The chemical problem here is a surface that asks for several things at once. Greasy side chains sit beside a strand rich in positive charge, and a nearby loop carries negative charge and exposed backbone. A binder must cover the first, avoid repelling the second and answer the third. The target is a phage portal protein from Burkholderia; portal proteins form the channel through which viral DNA enters and leaves the capsid. The binder is an antibody Fv, with a heavy chain (HC) and a light chain (LC). Every structure and outcome below is a model's computed opinion, not a laboratory measurement.

Target sequence: MSAAACILYSDVPERLLVSAIRHRDGVTEADLIAFDECPFSGEITETEHGTQIAFPWPRNRTMRHAIGDWLTHHGINFAVVM

Starting design: VH: EVQLEQSGAELMKPGASVKISCKATGYVSTFQHIEWIKQRPGHSLEWIGEIVIETGYTYYNEKVKGKVTFTADASSNTAYMQLSSLTSEDSAVYYCARRLDLTYYWGQGTTLTVSS VL: DIELTQSPATLSVTPGDSVSLSCRASQSIDIKLHWYQQKSHESPRLLIKYANKLESGIPSRFSGSGSGTDFTLSINSVETEDFGVYFCQQVNEKPLTFGGGTKLDIK

Numbering runs sequentially along each chain, so it differs from the usual antibody schemes. On the target, Val18, Ile21 and Met63 offer greasy surface, Arg22, His23 and Arg24 line the strand, and Asp36 and Glu37 supply negative charge next to Cys38 and Pro39. Each mutant is compared with the working design, the best one so far.

### Trial 1: HC Arg99→His and LC Lys94→Asn

Do HC Arg99→His, in CDR-H3, and LC Lys94→Asn, in CDR-L3, sacrifice binding strength when made together?

Result: Yes, predicted strength is sacrificed, and heavily; the working design stays as it is. There, HC Arg99 forms a salt bridge with target Asp36, while LC Lys94 packs on Ile21 and His23 and shares a backbone-to-backbone hydrogen bond with Arg22. The mutant has no reliable modelled placement, so its new contacts can't be read. Both edits shorten a long side chain, which may cost reach, but the pair can't be separated.

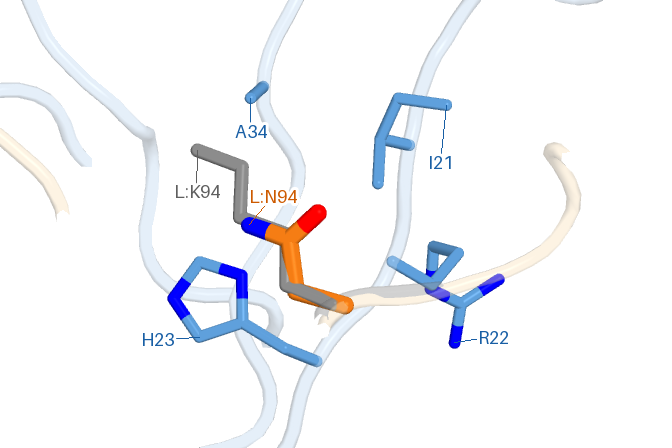
Close-up of LC Lys94→Asn, with the old side chain gray, the new one orange and target residues Ile21, Arg22, His23 and Ala34 blue. Throughout, dashed lines are the polar contacts of just the one model drawn; the text counts only contacts that most of the models share.

### Trial 2: LC Lys32→Tyr

Is this binder a worse binder after LC Lys32→Tyr, in CDR-L1, than the working design is?

Result: Yes, it is predicted to bind far worse, and the edit is dropped. The Lys32 side chain hydrogen-bonds to the target's backbone at Leu17 and Ala20. With Tyr there, the model finds no dependable pose. This edit stands alone, so the loss belongs to it. A likely reason is that bulky, aromatic Tyr can't replace a slim, charged chain at this spot.

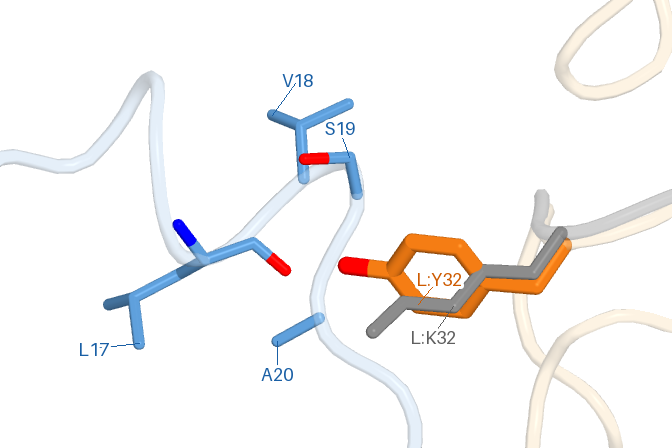
Close-up of LC Lys32→Tyr, laid onto the earlier design's pose, with target residues Leu17, Val18, Ser19 and Ala20.

### Trial 3: LC Lys32→Tyr and LC Leu96→Ile

Does binding survive LC Lys32→Tyr intact when LC Leu96→Ile, in CDR-L3, comes with it?

Result: No, it weakens greatly by prediction, and neither edit is kept. Leu96 packs on target Ile21 in the working design, and Lys32 holds the backbone of Leu17 and Ala20. Once again the interface can't be modelled with confidence. Lys32→Tyr alone already gives a large loss, so this mutant says little about Leu96→Ile.

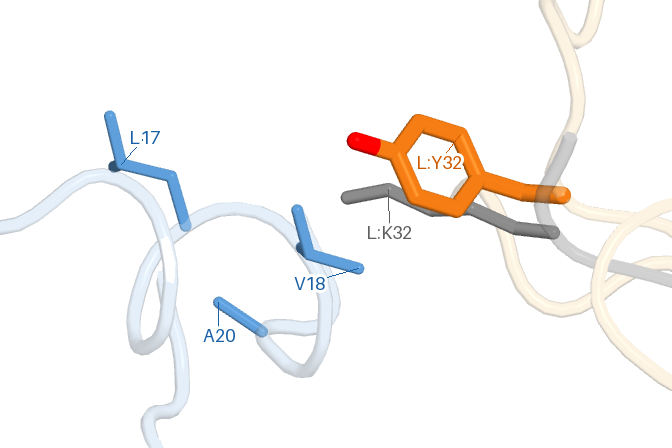
Close-up of LC Lys32→Tyr, with target residues Leu17, Val18 and Ala20.

### Trial 4: HC Thr55→Asn and LC Asn92→Tyr

Is the mutant with HC Thr55→Asn, in CDR-H2, and LC Asn92→Tyr, in CDR-L3, a weaker or stronger partner for the target?

Result: Stronger, the prediction says, and both edits join the working design. HC Thr55 packs on target Met63; Asn55 instead hydrogen-bonds through its side chain to the backbone of Pro39. LC residue 92 keeps its backbone-to-backbone bond with Arg22. Elsewhere, HC Arg98 gains a salt bridge with Glu37, HC Arg99 now also packs on Ile21, and HC Asp101 no longer sits near the like-charged Glu37. Asn's polar side chain plausibly helps, but the two edits share the credit.

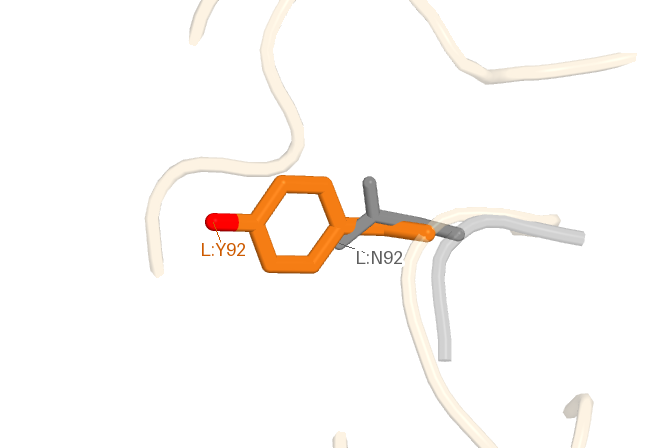
Close-up of LC Asn92→Tyr, with no target residue close enough to be drawn.

### Trial 5: HC Leu100→Gln

How is binding affected by HC Leu100→Gln, in CDR-H3?

Result: It isn't, really, as far as the model can tell, and Leu100 stays. Leu100 only grazes target Glu37, and Gln100 makes no lasting contact. The model also drops the HC His33 bond to the backbone of Cys38 and the HC Arg98 salt bridge with Glu37. The contacts don't explain why such losses leave the prediction level.

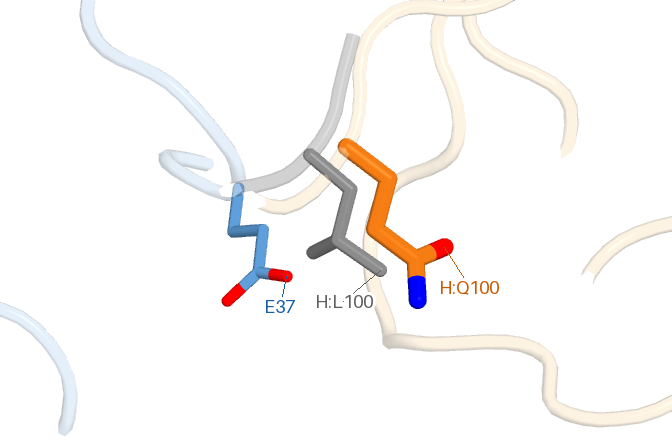
Close-up of HC Leu100→Gln, with target residue Glu37.

### Trial 6: LC Glu93→Trp

Does LC Glu93→Trp, in CDR-L3, sacrifice binding strength?

Result: No, predicted strength is preserved, and with no gain to bank, Glu93 remains. Glu93 packs on target Arg22; Trp93 spreads over Arg22, His23 and Arg24. The larger aromatic surface may simply offset the loss of a negative charge among positive neighbors. More contact is not automatically better binding.

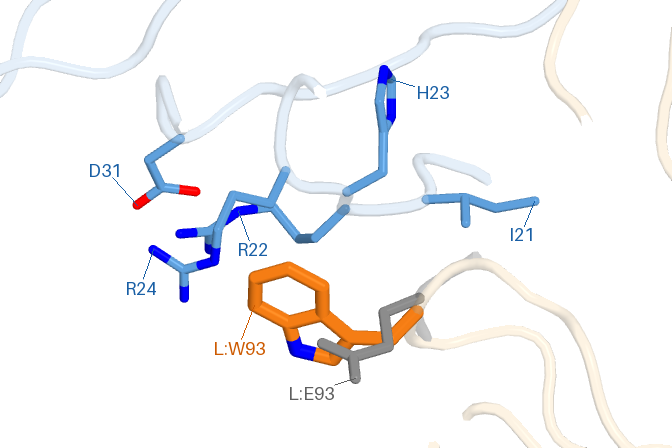
Close-up of LC Glu93→Trp, with target residues Ile21, Arg22, His23, Arg24 and Asp31.

### Trial 7: HC His33→Tyr and LC Lys53→Gln

Is this binder worse after HC His33→Tyr, in CDR-H1, and LC Lys53→Gln, in CDR-L2, than the working design is?

Result: Yes, it is predicted to bind worse, so both edits are set aside. Tyr33 keeps the side-chain hydrogen bond to the backbone of target Cys38, and LC residue 53 has no steady contact before or after. HC Arg98 loses its salt bridge with Glu37, but the same loss goes unpunished in Trial 5. The cause stays open.

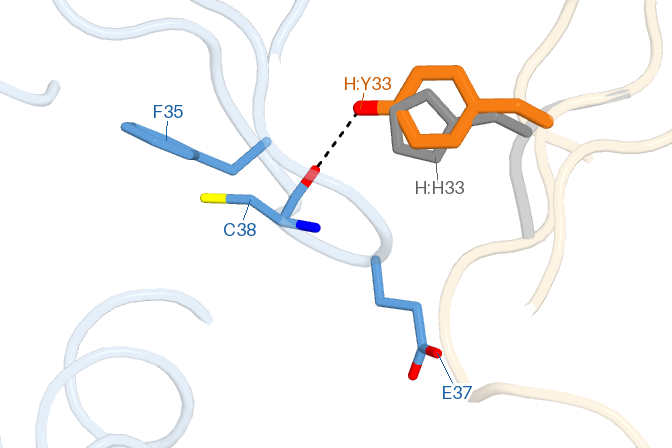
Close-up of HC His33→Tyr, with target residues Phe35, Glu37 and Cys38.

### Trial 8: HC Tyr59→Ile

Does binding survive HC Tyr59→Ile, in CDR-H2, intact?

Result: Yes, intact by prediction, though Tyr59 is retained because nothing improves. Both Tyr59 and Ile59 pack on target His23, which suggests that a greasy surface is enough here and an aromatic ring is optional. The HC Arg98 salt bridge with Glu37 disappears again, without a visible penalty.

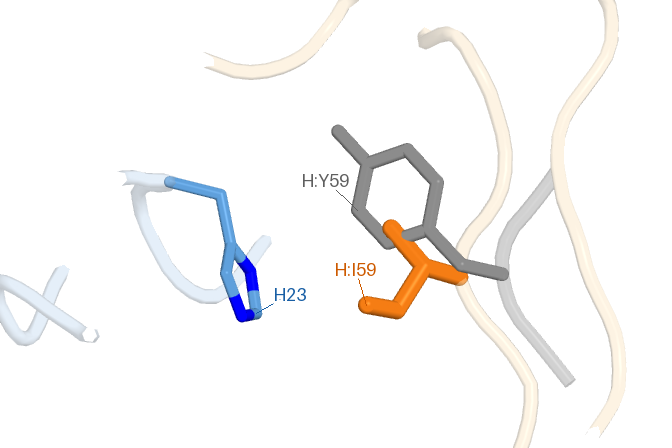
Close-up of HC Tyr59→Ile, with target residue His23.

### Trial 9: LC Val91→Leu

Is the LC Val91→Leu mutant, changed in CDR-L3, a weaker or stronger partner for the target?

Result: Stronger, it appears from the prediction, and Leu91 enters the working design. Both Val91 and Leu91 make only light contact with target Ala20 and Ile21, and HC Leu102 stops packing on Ser19. The listed contacts therefore don't account for the gain. Since the edit is made alone, though, the gain is its own.

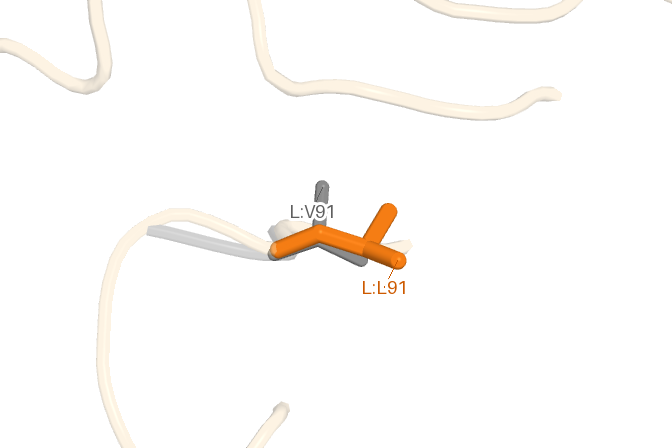
Close-up of LC Val91→Leu, with no target residue close enough to be drawn.

### Trial 10: HC His33→Met and LC Lys94→Asn

How is binding affected by HC His33→Met, in CDR-H1, together with LC Lys94→Asn, in CDR-L3?

Result: Negatively, and by a large predicted margin; the working design is unchanged. His33 hydrogen-bonds to the backbone of target Cys38, and Met's side chain is a poor substitute for that polar role. Lys94 packs on Ile21 and His23 and bonds to Arg22, backbone to backbone. The model loses its grip on the whole pose. Lys94→Asn has now appeared in two large losses, each time with a partner, so suspicion is fair but proof is lacking.

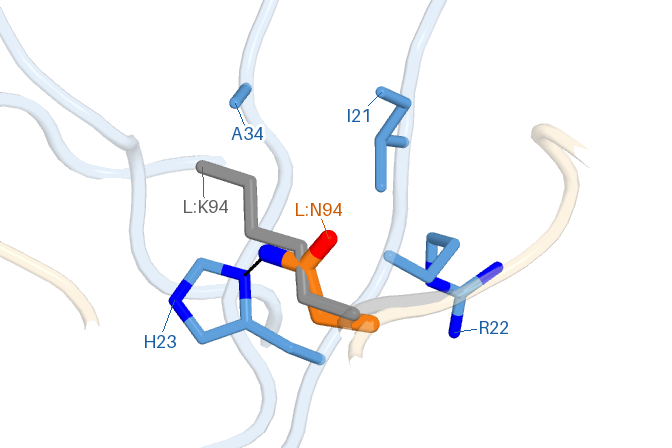
Close-up of LC Lys94→Asn, with target residues Ile21, Arg22, His23 and Ala34.

### Trial 11: HC Val52→Ile and HC Leu100→Lys

Do HC Val52→Ile, in CDR-H2, and HC Leu100→Lys, in CDR-H3, sacrifice binding strength?

Result: No, predicted strength improves, and both edits are carried forward. Leu100 merely brushes target Glu37; Lys100 packs on it and forms a salt bridge. Ile52 adds a faint touch on Cys38 and Pro39, where Val52 has no steady contact. Opposite charges meeting at Glu37 are the likelier reason, though Ile52 may contribute.

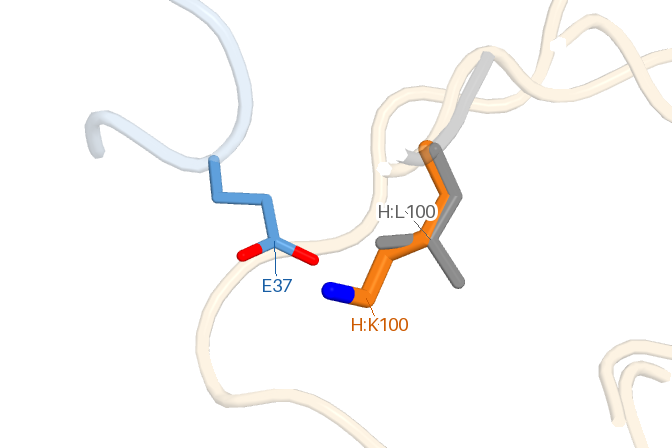
Close-up of HC Leu100→Lys, with target residue Glu37.

### Trial 12: HC Asn55→Lys and HC Leu102→Phe

Is this binder worse after HC Asn55→Lys, in CDR-H2, and HC Leu102→Phe, in CDR-H3, than the working design is?

Result: Yes, far worse by prediction, and neither edit is kept. Yet Lys55 retains the hydrogen bond to the backbone of target Pro39 and adds packing on Met63, while Phe102 turns Leu102's light touch on Val18 and Ser19 into packing on Arg15, Val18 and Ser19. The contacts grow as the prediction falls, so they don't explain it.

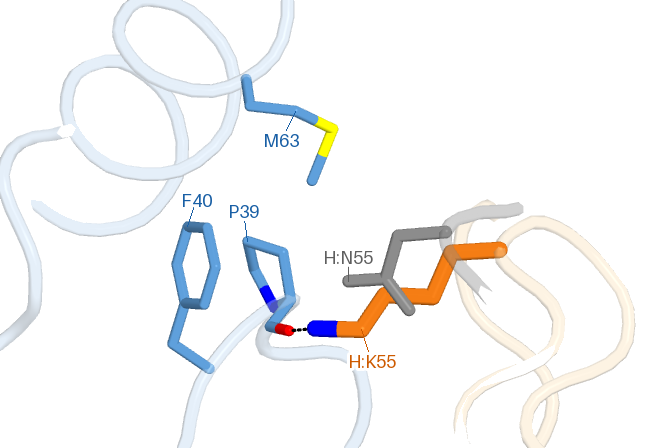
Close-up of HC Asn55→Lys, with target residues Pro39, Phe40 and Met63.

### Trial 13: HC Arg99→Leu and LC Lys32→Glu

Does binding survive HC Arg99→Leu, in CDR-H3, and LC Lys32→Glu, in CDR-L1, intact?

Result: No, it weakens greatly in the model, and the working design holds. Arg99 packs on target Ile21 and pairs with Asp36; Lys32 hydrogen-bonds to the backbone of Leu17 and Ala20. No trustworthy pose replaces these. Leu can't form a salt bridge and Glu reverses a charge, so either edit could be at fault.

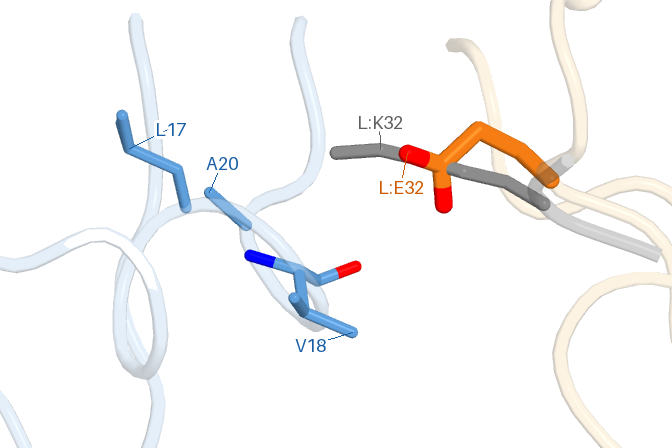
Close-up of LC Lys32→Glu, laid onto the earlier design's pose, with target residues Leu17, Val18 and Ala20.

### Trial 14: LC Asp30→Glu

Is the LC Asp30→Glu mutant, changed in CDR-L1, a weaker or stronger partner for the target?

Result: Apparently neither, by prediction, and Asp30 stays. Neither side chain has a steady target contact, and the charge is the same, which fits a flat outcome. LC Tyr92 gains packing on target Arg22, with no visible benefit.

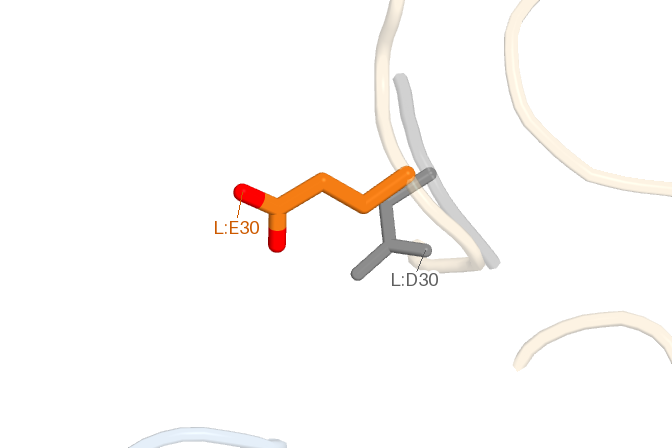
Close-up of LC Asp30→Glu, with no target residue close enough to be drawn.

### Trial 15: HC Tyr57→Met and LC Tyr92→Arg

How is binding affected by HC Tyr57→Met, in CDR-H2, and LC Tyr92→Arg, in CDR-L3?

Result: It isn't, really, the model suggests, and neither edit is adopted. Met57 packs on target Phe40, where Tyr57 has no steady contact. Arg92 keeps the backbone-to-backbone bond with Arg22 and packs on it, but also brings two positive charges close together. Gain and repulsion may cancel.

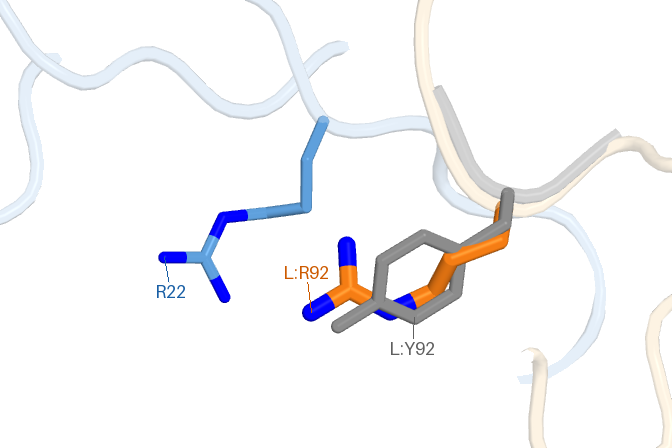
Close-up of LC Tyr92→Arg, with target residue Arg22.

### Trial 16: HC Tyr57→Trp and LC Tyr50→Gln

Do HC Tyr57→Trp, in CDR-H2, and LC Tyr50→Gln, in CDR-L2, sacrifice binding strength?

Result: Yes, some predicted strength is sacrificed, and both edits are rejected. Trp57 gains packing on target His23. Tyr50 packs on Val18 and Ser19; Gln50 keeps only Val18 and adds a hydrogen bond to its backbone. HC Leu102 and LC Lys32 pack more on that side, but HC His33 loses its bond to Cys38, HC Arg98 its salt bridge with Glu37, and HC Lys100 its packing there. Less aromatic surface at position 50 may matter, though the pair hides each edit's share.

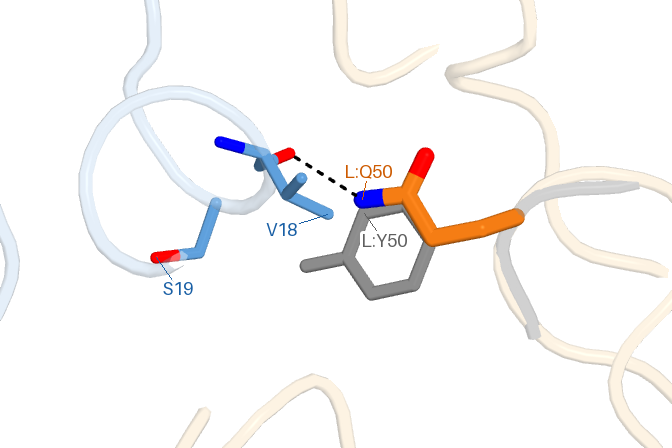
Close-up of LC Tyr50→Gln, with target residues Val18 and Ser19.

### Trial 17: HC Ile52→Met and LC Leu91→Phe

Is this binder worse after HC Ile52→Met, in CDR-H2, and LC Leu91→Phe, in CDR-L3, than the working design is?

Result: Yes, it is predicted to bind worse, and neither edit is kept. Met52 packs on target Pro39 and Phe91 on Ile21, both firmer than the light touches before, and HC Gln32 gains a hydrogen bond to Glu37. In exchange, HC His33 loses Cys38, and the salt bridges from HC Arg98 to Glu37 and HC Arg99 to Asp36 vanish. The added bulk may disturb that polar network, but which edit does so is unknown.

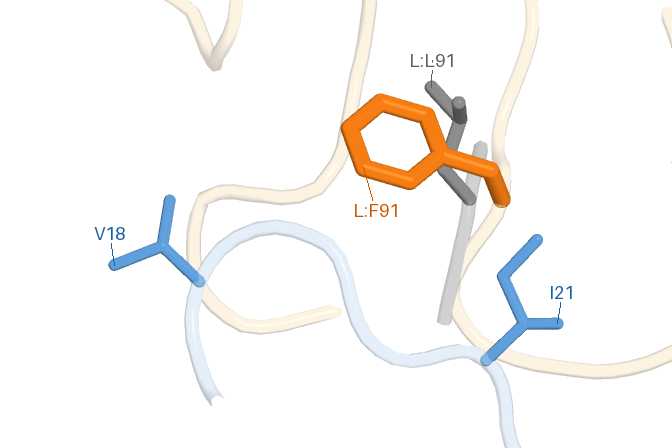
Close-up of LC Leu91→Phe, with target residues Val18 and Ile21.

### The best design

The best design is the one standing after Trial 11. It carries HC Val52→Ile, Thr55→Asn and Leu100→Lys with LC Val91→Leu and Asn92→Tyr, and is predicted to bind far better than the start.

Final design: VH: EVQLEQSGAELMKPGASVKISCKATGYVSTFQHIEWIKQRPGHSLEWIGEIIIENGYTYYNEKVKGKVTFTADASSNTAYMQLSSLTSEDSAVYYCARRKDLTYYWGQGTTLTVSS VL: DIELTQSPATLSVTPGDSVSLSCRASQSIDIKLHWYQQKSHESPRLLIKYANKLESGIPSRFSGSGSGTDFTLSINSVETEDFGVYFCQQLYEKPLTFGGGTKLDIK

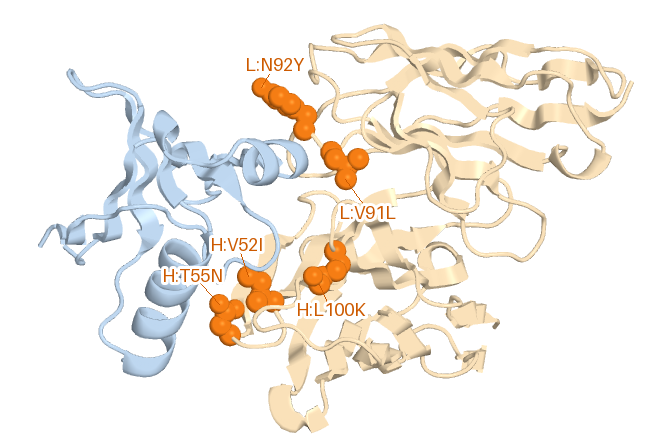
The whole final complex, target pale blue and binder pale orange, with the side chains that differ from the start as orange spheres.

### What this target wants from a binder

The predictions favor positive charge facing the acidic loop. HC Arg99 meets Asp36, and both mutants that replace it fall far, though always with a second edit. HC Lys100 meets Glu37 and arrives with a gain, shared with Ile52; Gln there is merely neutral. HC Arg98 also reaches Glu37, but that salt bridge can vanish without a predicted cost.

They also favor polar side chains that reach exposed backbone. LC Lys32 is the clearest case: Tyr alone brings a large loss. HC Asn55 serves Pro39 and HC His33 serves Cys38, with evidence only from paired edits. Keeping such a bond is not sufficient, as Tyr33 and Lys55 show.

Greasy or aromatic surface suits the rest. HC Phe31, never tested, covers Glu37, Pro39, Met63 and Ala66; LC Leu96 covers Ile21; LC Tyr50 covers Val18 and Ser19. HC Tyr59 tolerates Ile against His23. LC Leu91 beats Val on its own, while Phe there appears only in a weaker pair. LC Lys94 is best left alone, since Asn appears only in large losses.

What to avoid, then, is removing LC Lys32, trading away HC Arg99, or adding bulk just to collect contacts: several mutants touch more of the target and are predicted to bind no better, or worse.